A nanobody against a bacterial methylmalonyl-CoA mutase family protein

An arginine on a strand, flanked by helices and loops, is the most distinctive residue of this site on a bacterial methylmalonyl-CoA mutase family protein. All structures here were computed, and every binding outcome is a prediction drawn from them, not a measurement.

Target sequence: MKKYKKILLAKMGLDCHDTGIVTMAQLLRDAGFEVIYLGLHNTPEKVLRIAQDEDVSVIGISFLSGQHLVQMKKLMDLINQSQDKFIVLAGGVIPKEDIPKLLNLGVARVFGPGTMSSEIAGFIQGTL

Starting nanobody: QVQLVQSGGGLVQAGGSLRLSCAASVRNATIKLMGWYRQAPGKQRELVADINDNGYTNYADSGKGRFTISRDNAKNTVYLQMNRLKPEDTAVYYCHALYLGTRWRSAWGQGTQVTVSS

Predicted complex (target, then binder):
């Protein structure tokens, strides 16, 4: 049986709180996804390397500390240079004025705090 | 590259309906996702609805049950049917596309004013 829809979840930069993304990882696993959670303090280079090594379809990055534009720009630049076609999602506490900026970097969707796992699962299932 | 041209919109009384259209002109790219964002005066741009290239739809709570997104793949066009409009739906509506050319990019339409009078 072929596994489908492997998802990499991570936090980048200086965020040190991961209760929400750990819970989201388990809820996505319950929905049938294979989820790899990398923990805290990942660099964009590490995220890309592991995404490639694990052959994931989706990269989800959660932010709380306000570094979302800088870190995501670095990640998206690396992905674009590698010619990988990962679908990149952003979540967590992101000011609404920054949502168009993230979309302009090529992020597929930004999810706010309190987004239900079923909404995220539905988006991923429909996109792949 | 992708260019988006919107049509529709205008002034309507509360309870009325409008249909927005967004046609994509595509060159050397594959559209993965199209949808609608809106921006009310003094507010930030927010998602209304989107639809991916497989036809999967997603709706923000503000329009759920009243708004329907659909697409015509032959015309590279998406539509937003807005029913039972409320004054709080008043905003500029922007078509958005996520596409893959040499890189992942977003395209935005020019914006269409929707005004719902009480």
């Amino acid at each position: 049986m072929k596994k489908y829809k492997k998802i990499l979840l991570a936090k980048m930069g200086l965020d040190c709180h991961d209760t929400g993304i750990v819970t989201m990882a388990q809820l996505l696993r319950d929905a049938g996804f294979e989820v790899i959670y990398l923990g805290l303090h990942n660099t964009p280079e590490k995220v890309l390397r592991i995404a490639q090594d694990e052959d994931v379809s989706v990269i989800g990055i959660s932010f709380l500390s306000g570094q979302h534009l800088v870190q995501m720009k670095k990640l998206m630049d690396l992905i674009n240079q590698s010619q990988d076609k990962f679908i990149v999602l952003a979540g967590g506490v992101i000011p609404k004025e920054d949502i168009p900026k993230l979309l302009n970097l090529g992020v597929a969707r930004v999810f706010g705090p309190g987004t239900m796992s079923s909404e995220i699962a539905g988006f991923i299932q429909g996109t792949l | 590259q992708v260019q988006l041209v919107q049509s529709g919109g205008g002034l309507v009384q509360a309870g009325g309906s409008l249909r927005l259209s967004c046609a994509a002109s595509v060159r050397n790219a594959t559209i993965k996702l199209m949808g609608w964002y809106r921006q009310a005066p003094g507010k930030q741009r927010e998602l209304v609805a989107d639809i991916n290239d497989n036809g999967y739809t997603n709706y923000a709570d503000s329009g759920k049950g009243r708004f329907t997104i659909s697409r015509d793949n032959a015309k590279n066009t998406v539509y937003l049917q807005m029913n039972r409009l409320k004054p709080e739906d008043t905003a500029v509506y922007y078509c958005h596309a996520l596409y893959l050319g040499t890189r992942w990019r977003s395209a935005w339409g020019q914006g269409t004013q929707v005004t719902v009078s009480s």

Numbering is sequential along each chain. That arginine, target Arg109, formed a salt bridge with Asp50 in the binder's CDR2. CDR1 and CDR2 met the target helix ending in Gly126 and Thr127, CDR3 reached toward target Lys85 and Ile87, and the framework covered target Pro100 and Leu103. Each variant was built on the best design so far, the reference, initially this nanobody.

The first variant combined N58R in CDR2 with R103K and S106N in CDR3. Binder Asn58 had grazed target Arg109 and Glu119, Arg103 had rested on target Asn80, and Ser106 had hydrogen-bonded to the target's Leu103 backbone. All told, the variant was predicted to bind about as well as the reference, and was not kept. The pose shifted: Arg58 paired with target Glu119, while Lys103 and Asn106 reached the target backbone at Ser82 and Val107. Binder Asn54 and Trp104 lost backbone bonds, perhaps cancelling those gains.

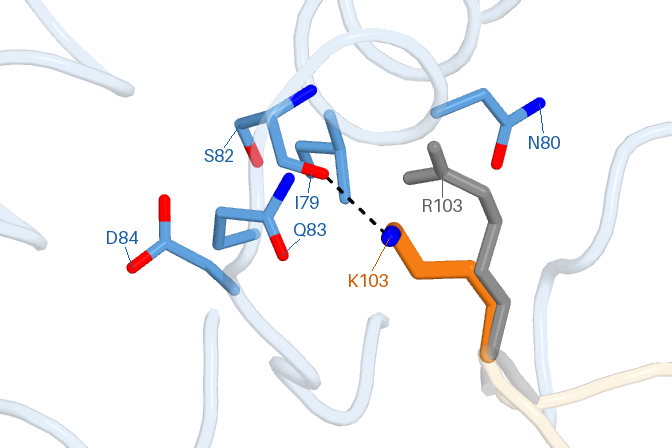
R103K near target Ile79, Asn80, Ser82 and Asp84, with the old binder laid onto the new pose (old side chain gray, new orange, target blue). Throughout, dashed lines are the polar contacts of just the one model drawn; a bond that most other predictions lack is treated as absent in the text.

Next came L33T, D53S and W104F, one in each CDR. Binder Leu33 had lain against target Phe123, Asp53 had no lasting partner, and Trp104 had touched target Ile87 and Gly106 while bonding to the Phe86 backbone. The modelled complex was likely tighter, and this variant became the reference. Phe104 settled against target Lys85, Phe86, Ile87 and Thr127, while Thr33 and Ser53 only brushed the surface. The smaller ring may fit better, though this variant cannot apportion the credit.

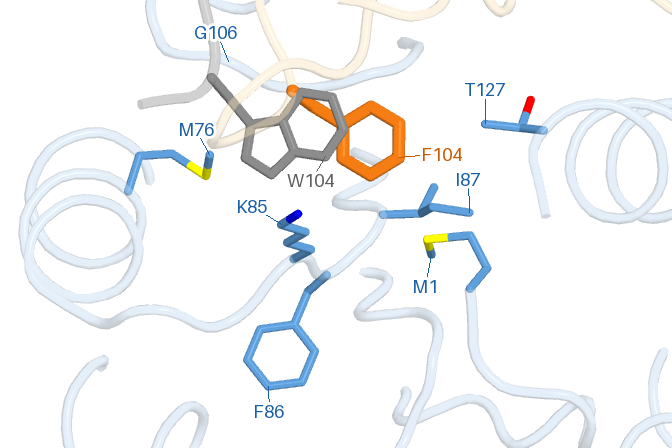
W104F among target Lys85, Phe86, Ile87, Gly106 and Thr127.

N58R was then tried alone, replacing an asparagine that now hydrogen-bonded to target Glu119. Predicted binding was far stronger than in the reference, and the substitution was carried forward. Arg58 lay against target Arg109 despite their like charges and bonded to the target's Val110 backbone, while binder Ser53 gained a bond to the backbone of target Gly126. Arginines can stack, and binder Asp50 may have eased the repulsion. The earlier lack of gain with N58R suggests that its benefit depends on the surrounding sequence.

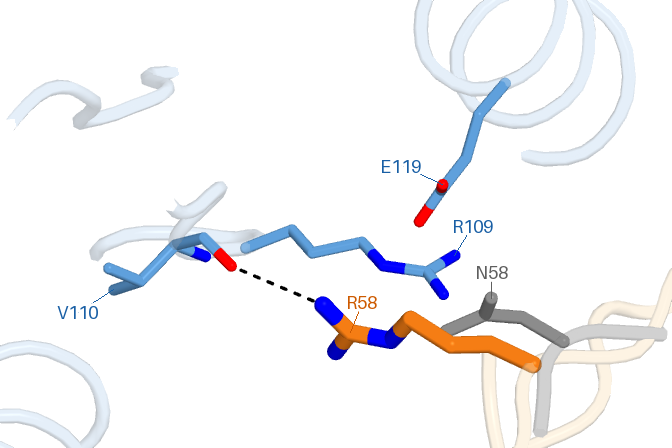
N58R beside target Arg109, Val110 and Glu119.

S53D restored the original aspartate where the binder's serine held the backbone of target Gly126. It was predicted to be highly detrimental. Asp53 lost that bond and scarcely reached Gly126, and CDR3 lost its packing against target Lys85. A serine hydroxyl can donate a hydrogen bond to the exposed carbonyls at a helix end, whereas a carboxylate is probably repelled there.

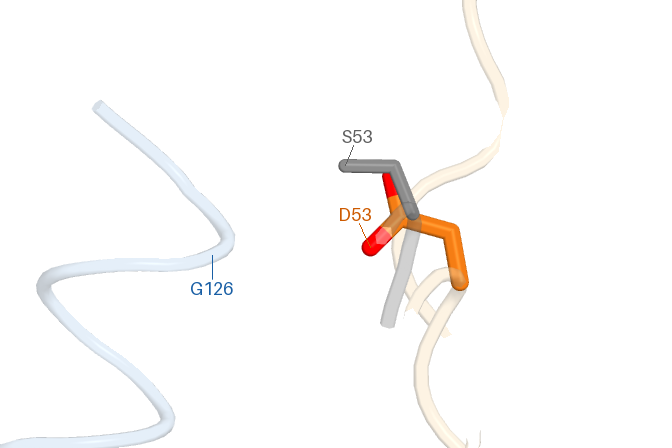
S53D beside target Gly126.

Another variant carried S53E, G101Q and S106R. Binder Ser53 and Ser106 had bonded to the target backbone at Gly126 and Leu103, and Gly101 had skimmed target Lys85. Overall, it was expected to bind far more weakly. No reliable pose emerged, so the cause is uncertain, although both small hydrogen-bonding residues had given way to long, charged ones.

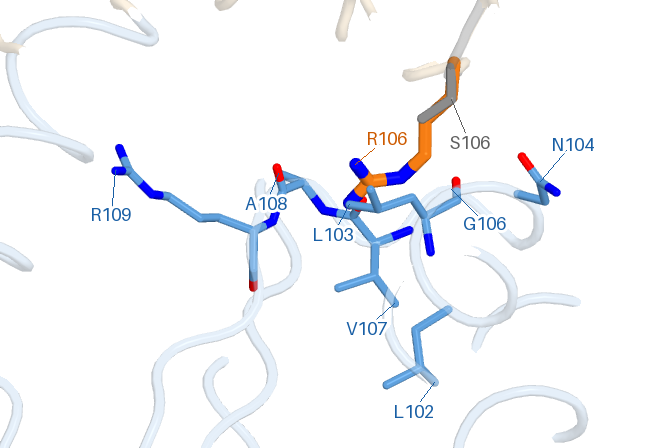
S106R near target Leu103, Asn104, Gly106 and Val107, with the variant laid onto the earlier design's pose.

T33L and F104W, both reversions, came with S106N. Binder Thr33 had lightly touched target Phe123 and Thr127, Phe104 had nestled against target Lys85 through Ile87 and Thr127, and Ser106 had held target Leu103. The computed complex was likely much looser than the reference. Trp104 and Asn106 added bonds to the target backbone at Lys85 and Val107, but contact with target Phe86 disappeared, as did the bond from binder Arg58 to target Val110. The bulkier residues may have disturbed the fit across the interface.

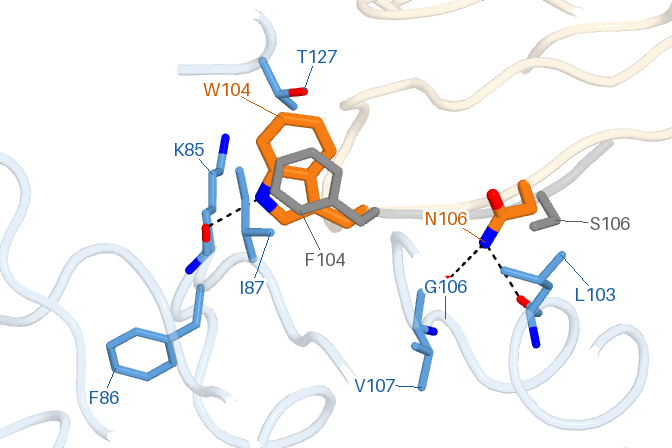
F104W and S106N with target Lys85, Phe86, Ile87, Leu103, Val107 and Thr127.

F104W was also combined with K32R in CDR1 and Y56E in CDR2. Binder Lys32 had bonded to the backbone of target Thr127, Tyr56 had leaned on target Glu119, and Phe104 had covered the patch around target Ile87. Modelled binding was far weaker, and the nanobody could not be placed with confidence. A glutamate facing Glu119 is a plausible liability, but its effect cannot be separated from the others.

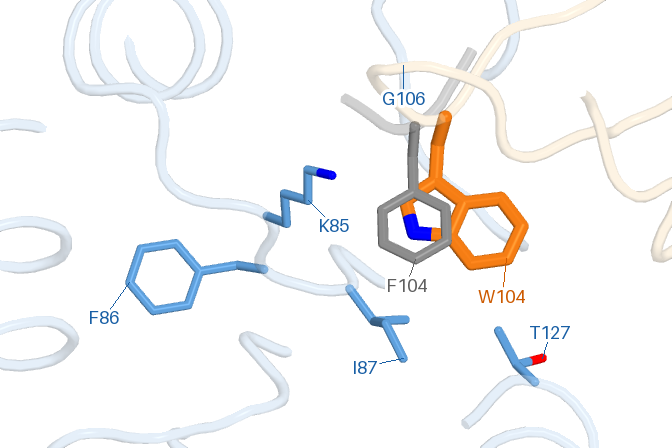
F104W with target Lys85, Phe86, Ile87, Gly106 and Thr127.

T33Y, N52W and R58E followed. Binder Thr33 and Asn52 had made only glancing contact around target Phe123, while Arg58 had engaged target Arg109 and Val110. Together, the substitutions were predicted to harm binding severely, and gave no trustworthy pose. Glutamate might seem a natural partner for Arg109, but it cannot donate arginine's hydrogen bonds, and the new aromatic rings may have crowded the helix.

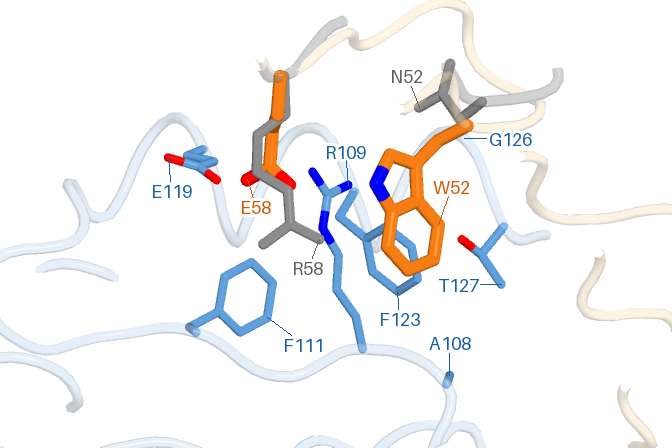
N52W and R58E near target Arg109, Glu119, Phe123 and Gly126, with the variant laid onto the earlier design's pose.

Y56K alone replaced the binder ring resting on target Glu119. In sum, this variant was predicted to bind much more weakly. With no dependable pose, there were no contacts to explain why. Lysine offered a complementary charge to no avail, which suggests that the tyrosine's broad, flat surface mattered more, a reading that also fits the variant containing Y56E.

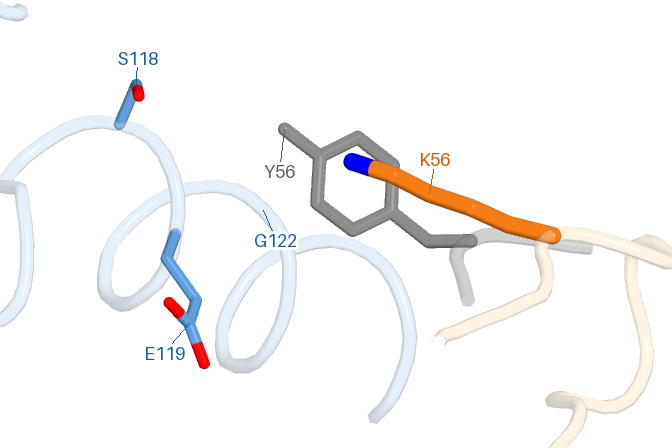
Y56K near target Ser118, Glu119 and Gly122.

The next variant bore R58Y, G101Y and R103G. Binder Arg58 had contacted target Arg109 and Val110, Gly101 had sat at the edge of target Lys85, and Arg103 had packed against and bonded to target Asn80. The predicted complex was likely far looser. Tyr58 lay on target Glu119 instead, Tyr101 hardly met Lys85, and Gly103 held nothing steadily. Losing the contacts of both arginines probably outweighed anything the rings supplied.

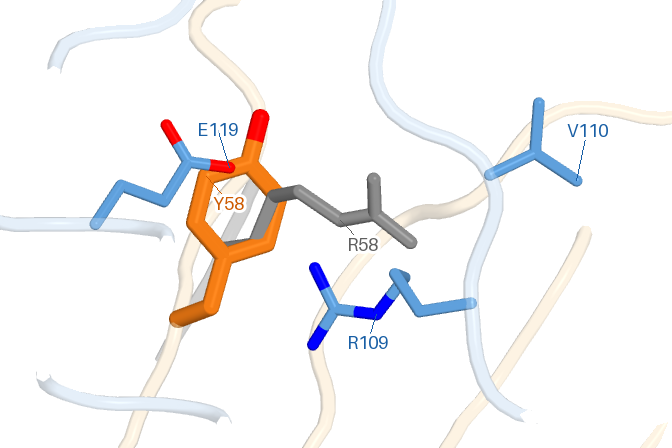
R58Y beside target Arg109, Val110 and Glu119.

D50T, G101V and F104I altered the binder's salt bridge to target Arg109, its glycine near target Lys85 and its ring against target Phe86 and Ile87. Computed binding was much weaker than in the reference, with no convincing placement. Threonine lacks the charge to pair with Arg109, and branched isoleucine cannot reproduce a flat ring, so either could have contributed.

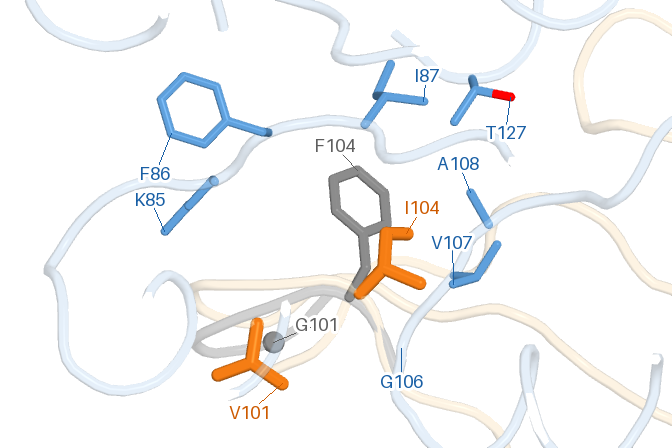
F104I and G101V near target Lys85, Phe86, Ile87 and Thr127, with the variant laid onto the earlier design's pose.

R103S shortened the CDR3 arginine that lay against target Asn80 and hydrogen-bonded to it. The substitution was predicted to be strongly detrimental. Ser103 still bonded to Asn80 but no longer packed against it. So small a change in contacts hardly explains the size of the loss; the arginine's length or positive charge may be what counted.

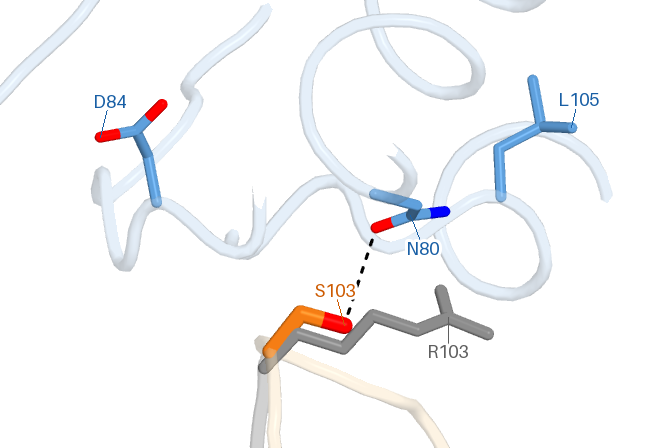
R103S near target Asn80, Asp84 and Leu105.

R103D put an acid in place of the same binder arginine at target Asn80. Altogether, the variant was expected to bind far more weakly, and its pose was unresolved. Aspartate is short and might be repelled by target Asp84 nearby. A preference for a long, positive side chain would also fit the first variant, which carried lysine here without a net loss.

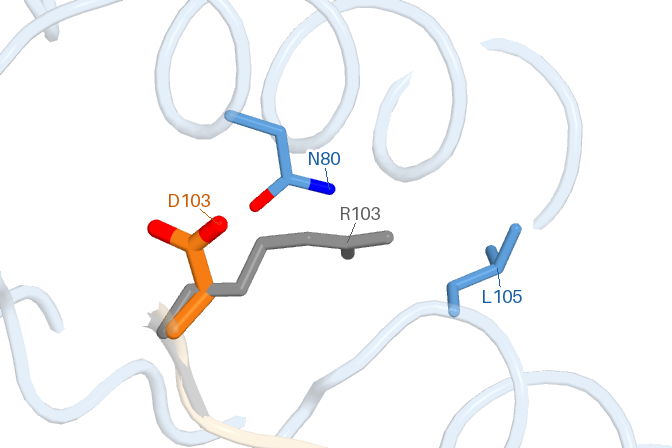
R103D near target Asn80 and Leu105.

D50Q and N52S in CDR2 were joined by L98F in CDR3. Binder Asp50 had paired with target Arg109, Asn52 had brushed the helix around target Gly126, and Leu98 had sat on target Ala108. The modelled complex was likely looser than the reference. Gln50 hydrogen-bonded to Arg109, Ser52 met Gly126, and Phe98 spread onto target Val107 and Thr127. The added packing apparently did not repay the loss of the salt bridge and of hydrogen bonds from binder Arg58 and Arg103.

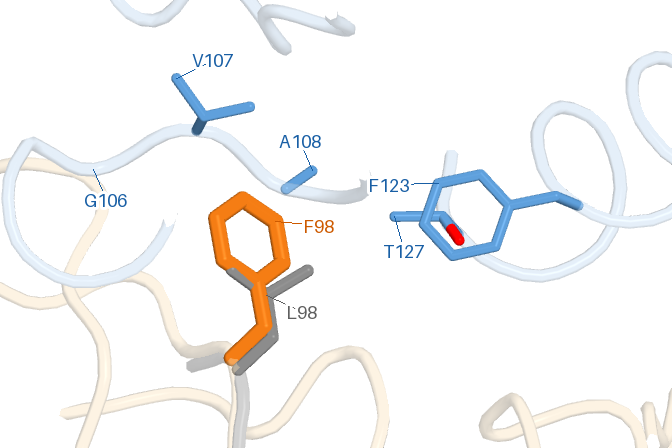
L98F among target Gly106, Val107, Ala108, Phe123 and Thr127.

L100I moved the branch point of the CDR3 leucine lying against target Lys85. Predicted binding was weaker than in the reference. Ile100 only grazed Lys85, binder Phe104 also lost its hold on that lysine, and binder Arg103 lost its bond to target Asn80. A subtle change of shape seems to have unsettled the neighbouring loop.

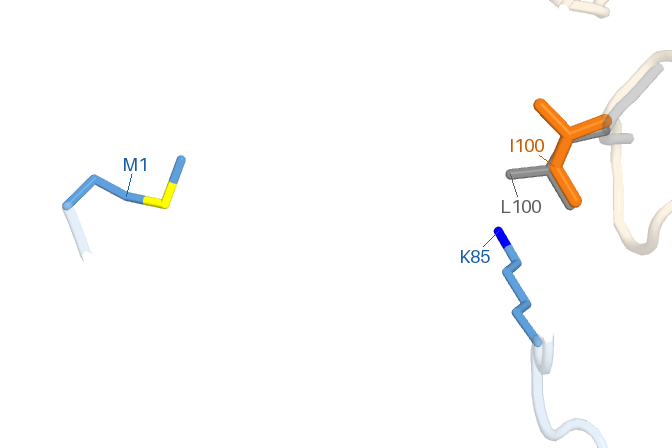
L100I beside target Met1 and Lys85.

K32W, T33N and D50V came together. Binder Lys32 had held the backbone of target Thr127, Thr33 had been marginal near target Phe123, and Asp50 had bridged to target Arg109. The combination was predicted to be very damaging, and no credible pose was found. Removing polar anchors from both CDR1 and CDR2 is a reasonable, if unproven, explanation.

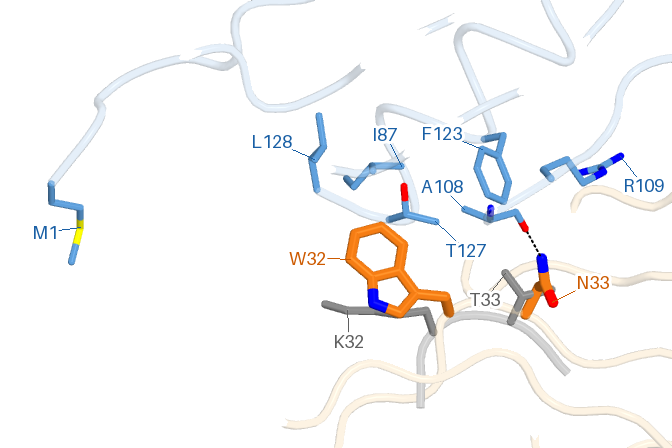
K32W and T33N near target Arg109, Phe123, Thr127 and Leu128, with the variant laid onto the earlier design's pose.

L100F set an aromatic ring where the binder's leucine met target Lys85. All told, the variant was predicted to bind more weakly. Phe100 kept contact with Lys85, but binder Phe104 lost it, just as with L100I. Leucine may have the shape that lets both binder residues share the hydrocarbon stem of that lysine.

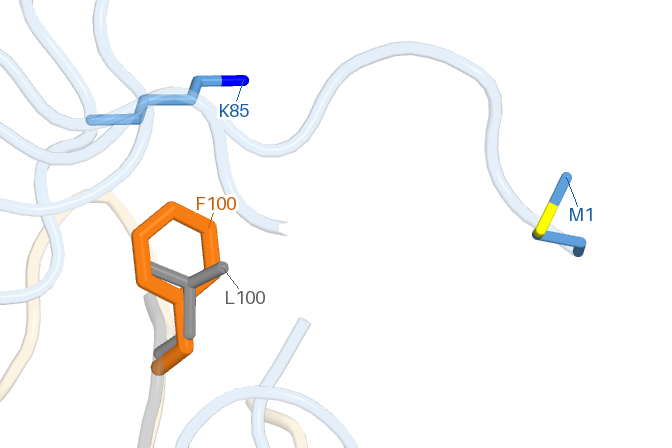
L100F beside target Met1 and Lys85.

The best design was therefore the third variant, carrying L33T, D53S, N58R and W104F. It was predicted to bind far more strongly than the starting nanobody, through a confidently modelled interface.

Final sequence: QVQLVQSGGGLVQAGGSLRLSCAASVRNATIKTMGWYRQAPGKQRELVADINSNGYTRYADSGKGRFTISRDNAKNTVYLQMNRLKPEDTAVYYCHALYLGTRFRSAWGQGTQVTVSS

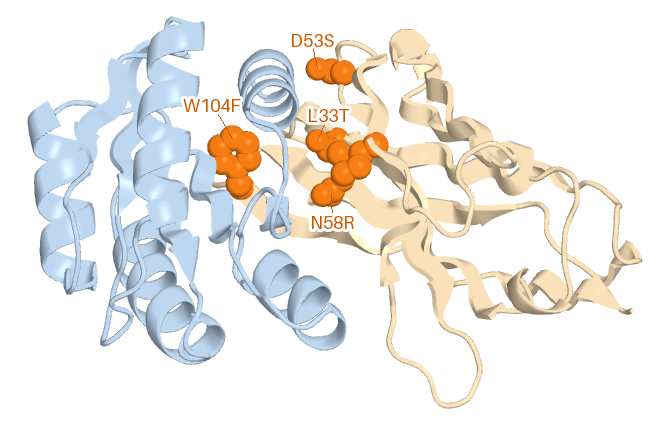
The final complex, with the target pale blue, the binder pale orange and the side chains changed from the start as orange spheres.

For this target, the predictions favor a CDR2 with arginine at 58 to lie along target Arg109 and reach the Val110 backbone, a small hydrogen-bond donor such as serine at 53 for target Gly126, and tyrosine at 56 over target Glu119. In CDR3 they favor leucine at 100 against target Lys85 and a long, positive residue at 103 by target Asn80. Single substitutions support each of these. The binder's Lys32, Thr33, Asp50, Phe104 and Ser106 also look worth keeping, though they were changed only in combinations, and the framework contacts around target Pro100 and Leu103 went untested.

The predictions argue against acids at binder positions 53 and 103, against shortening Arg103, and against reshaping Leu100. Extra bulk and simple charge matching were poor guides: this surface appears to prefer side chains that fit closely and reach its exposed backbone without displacing their neighbours.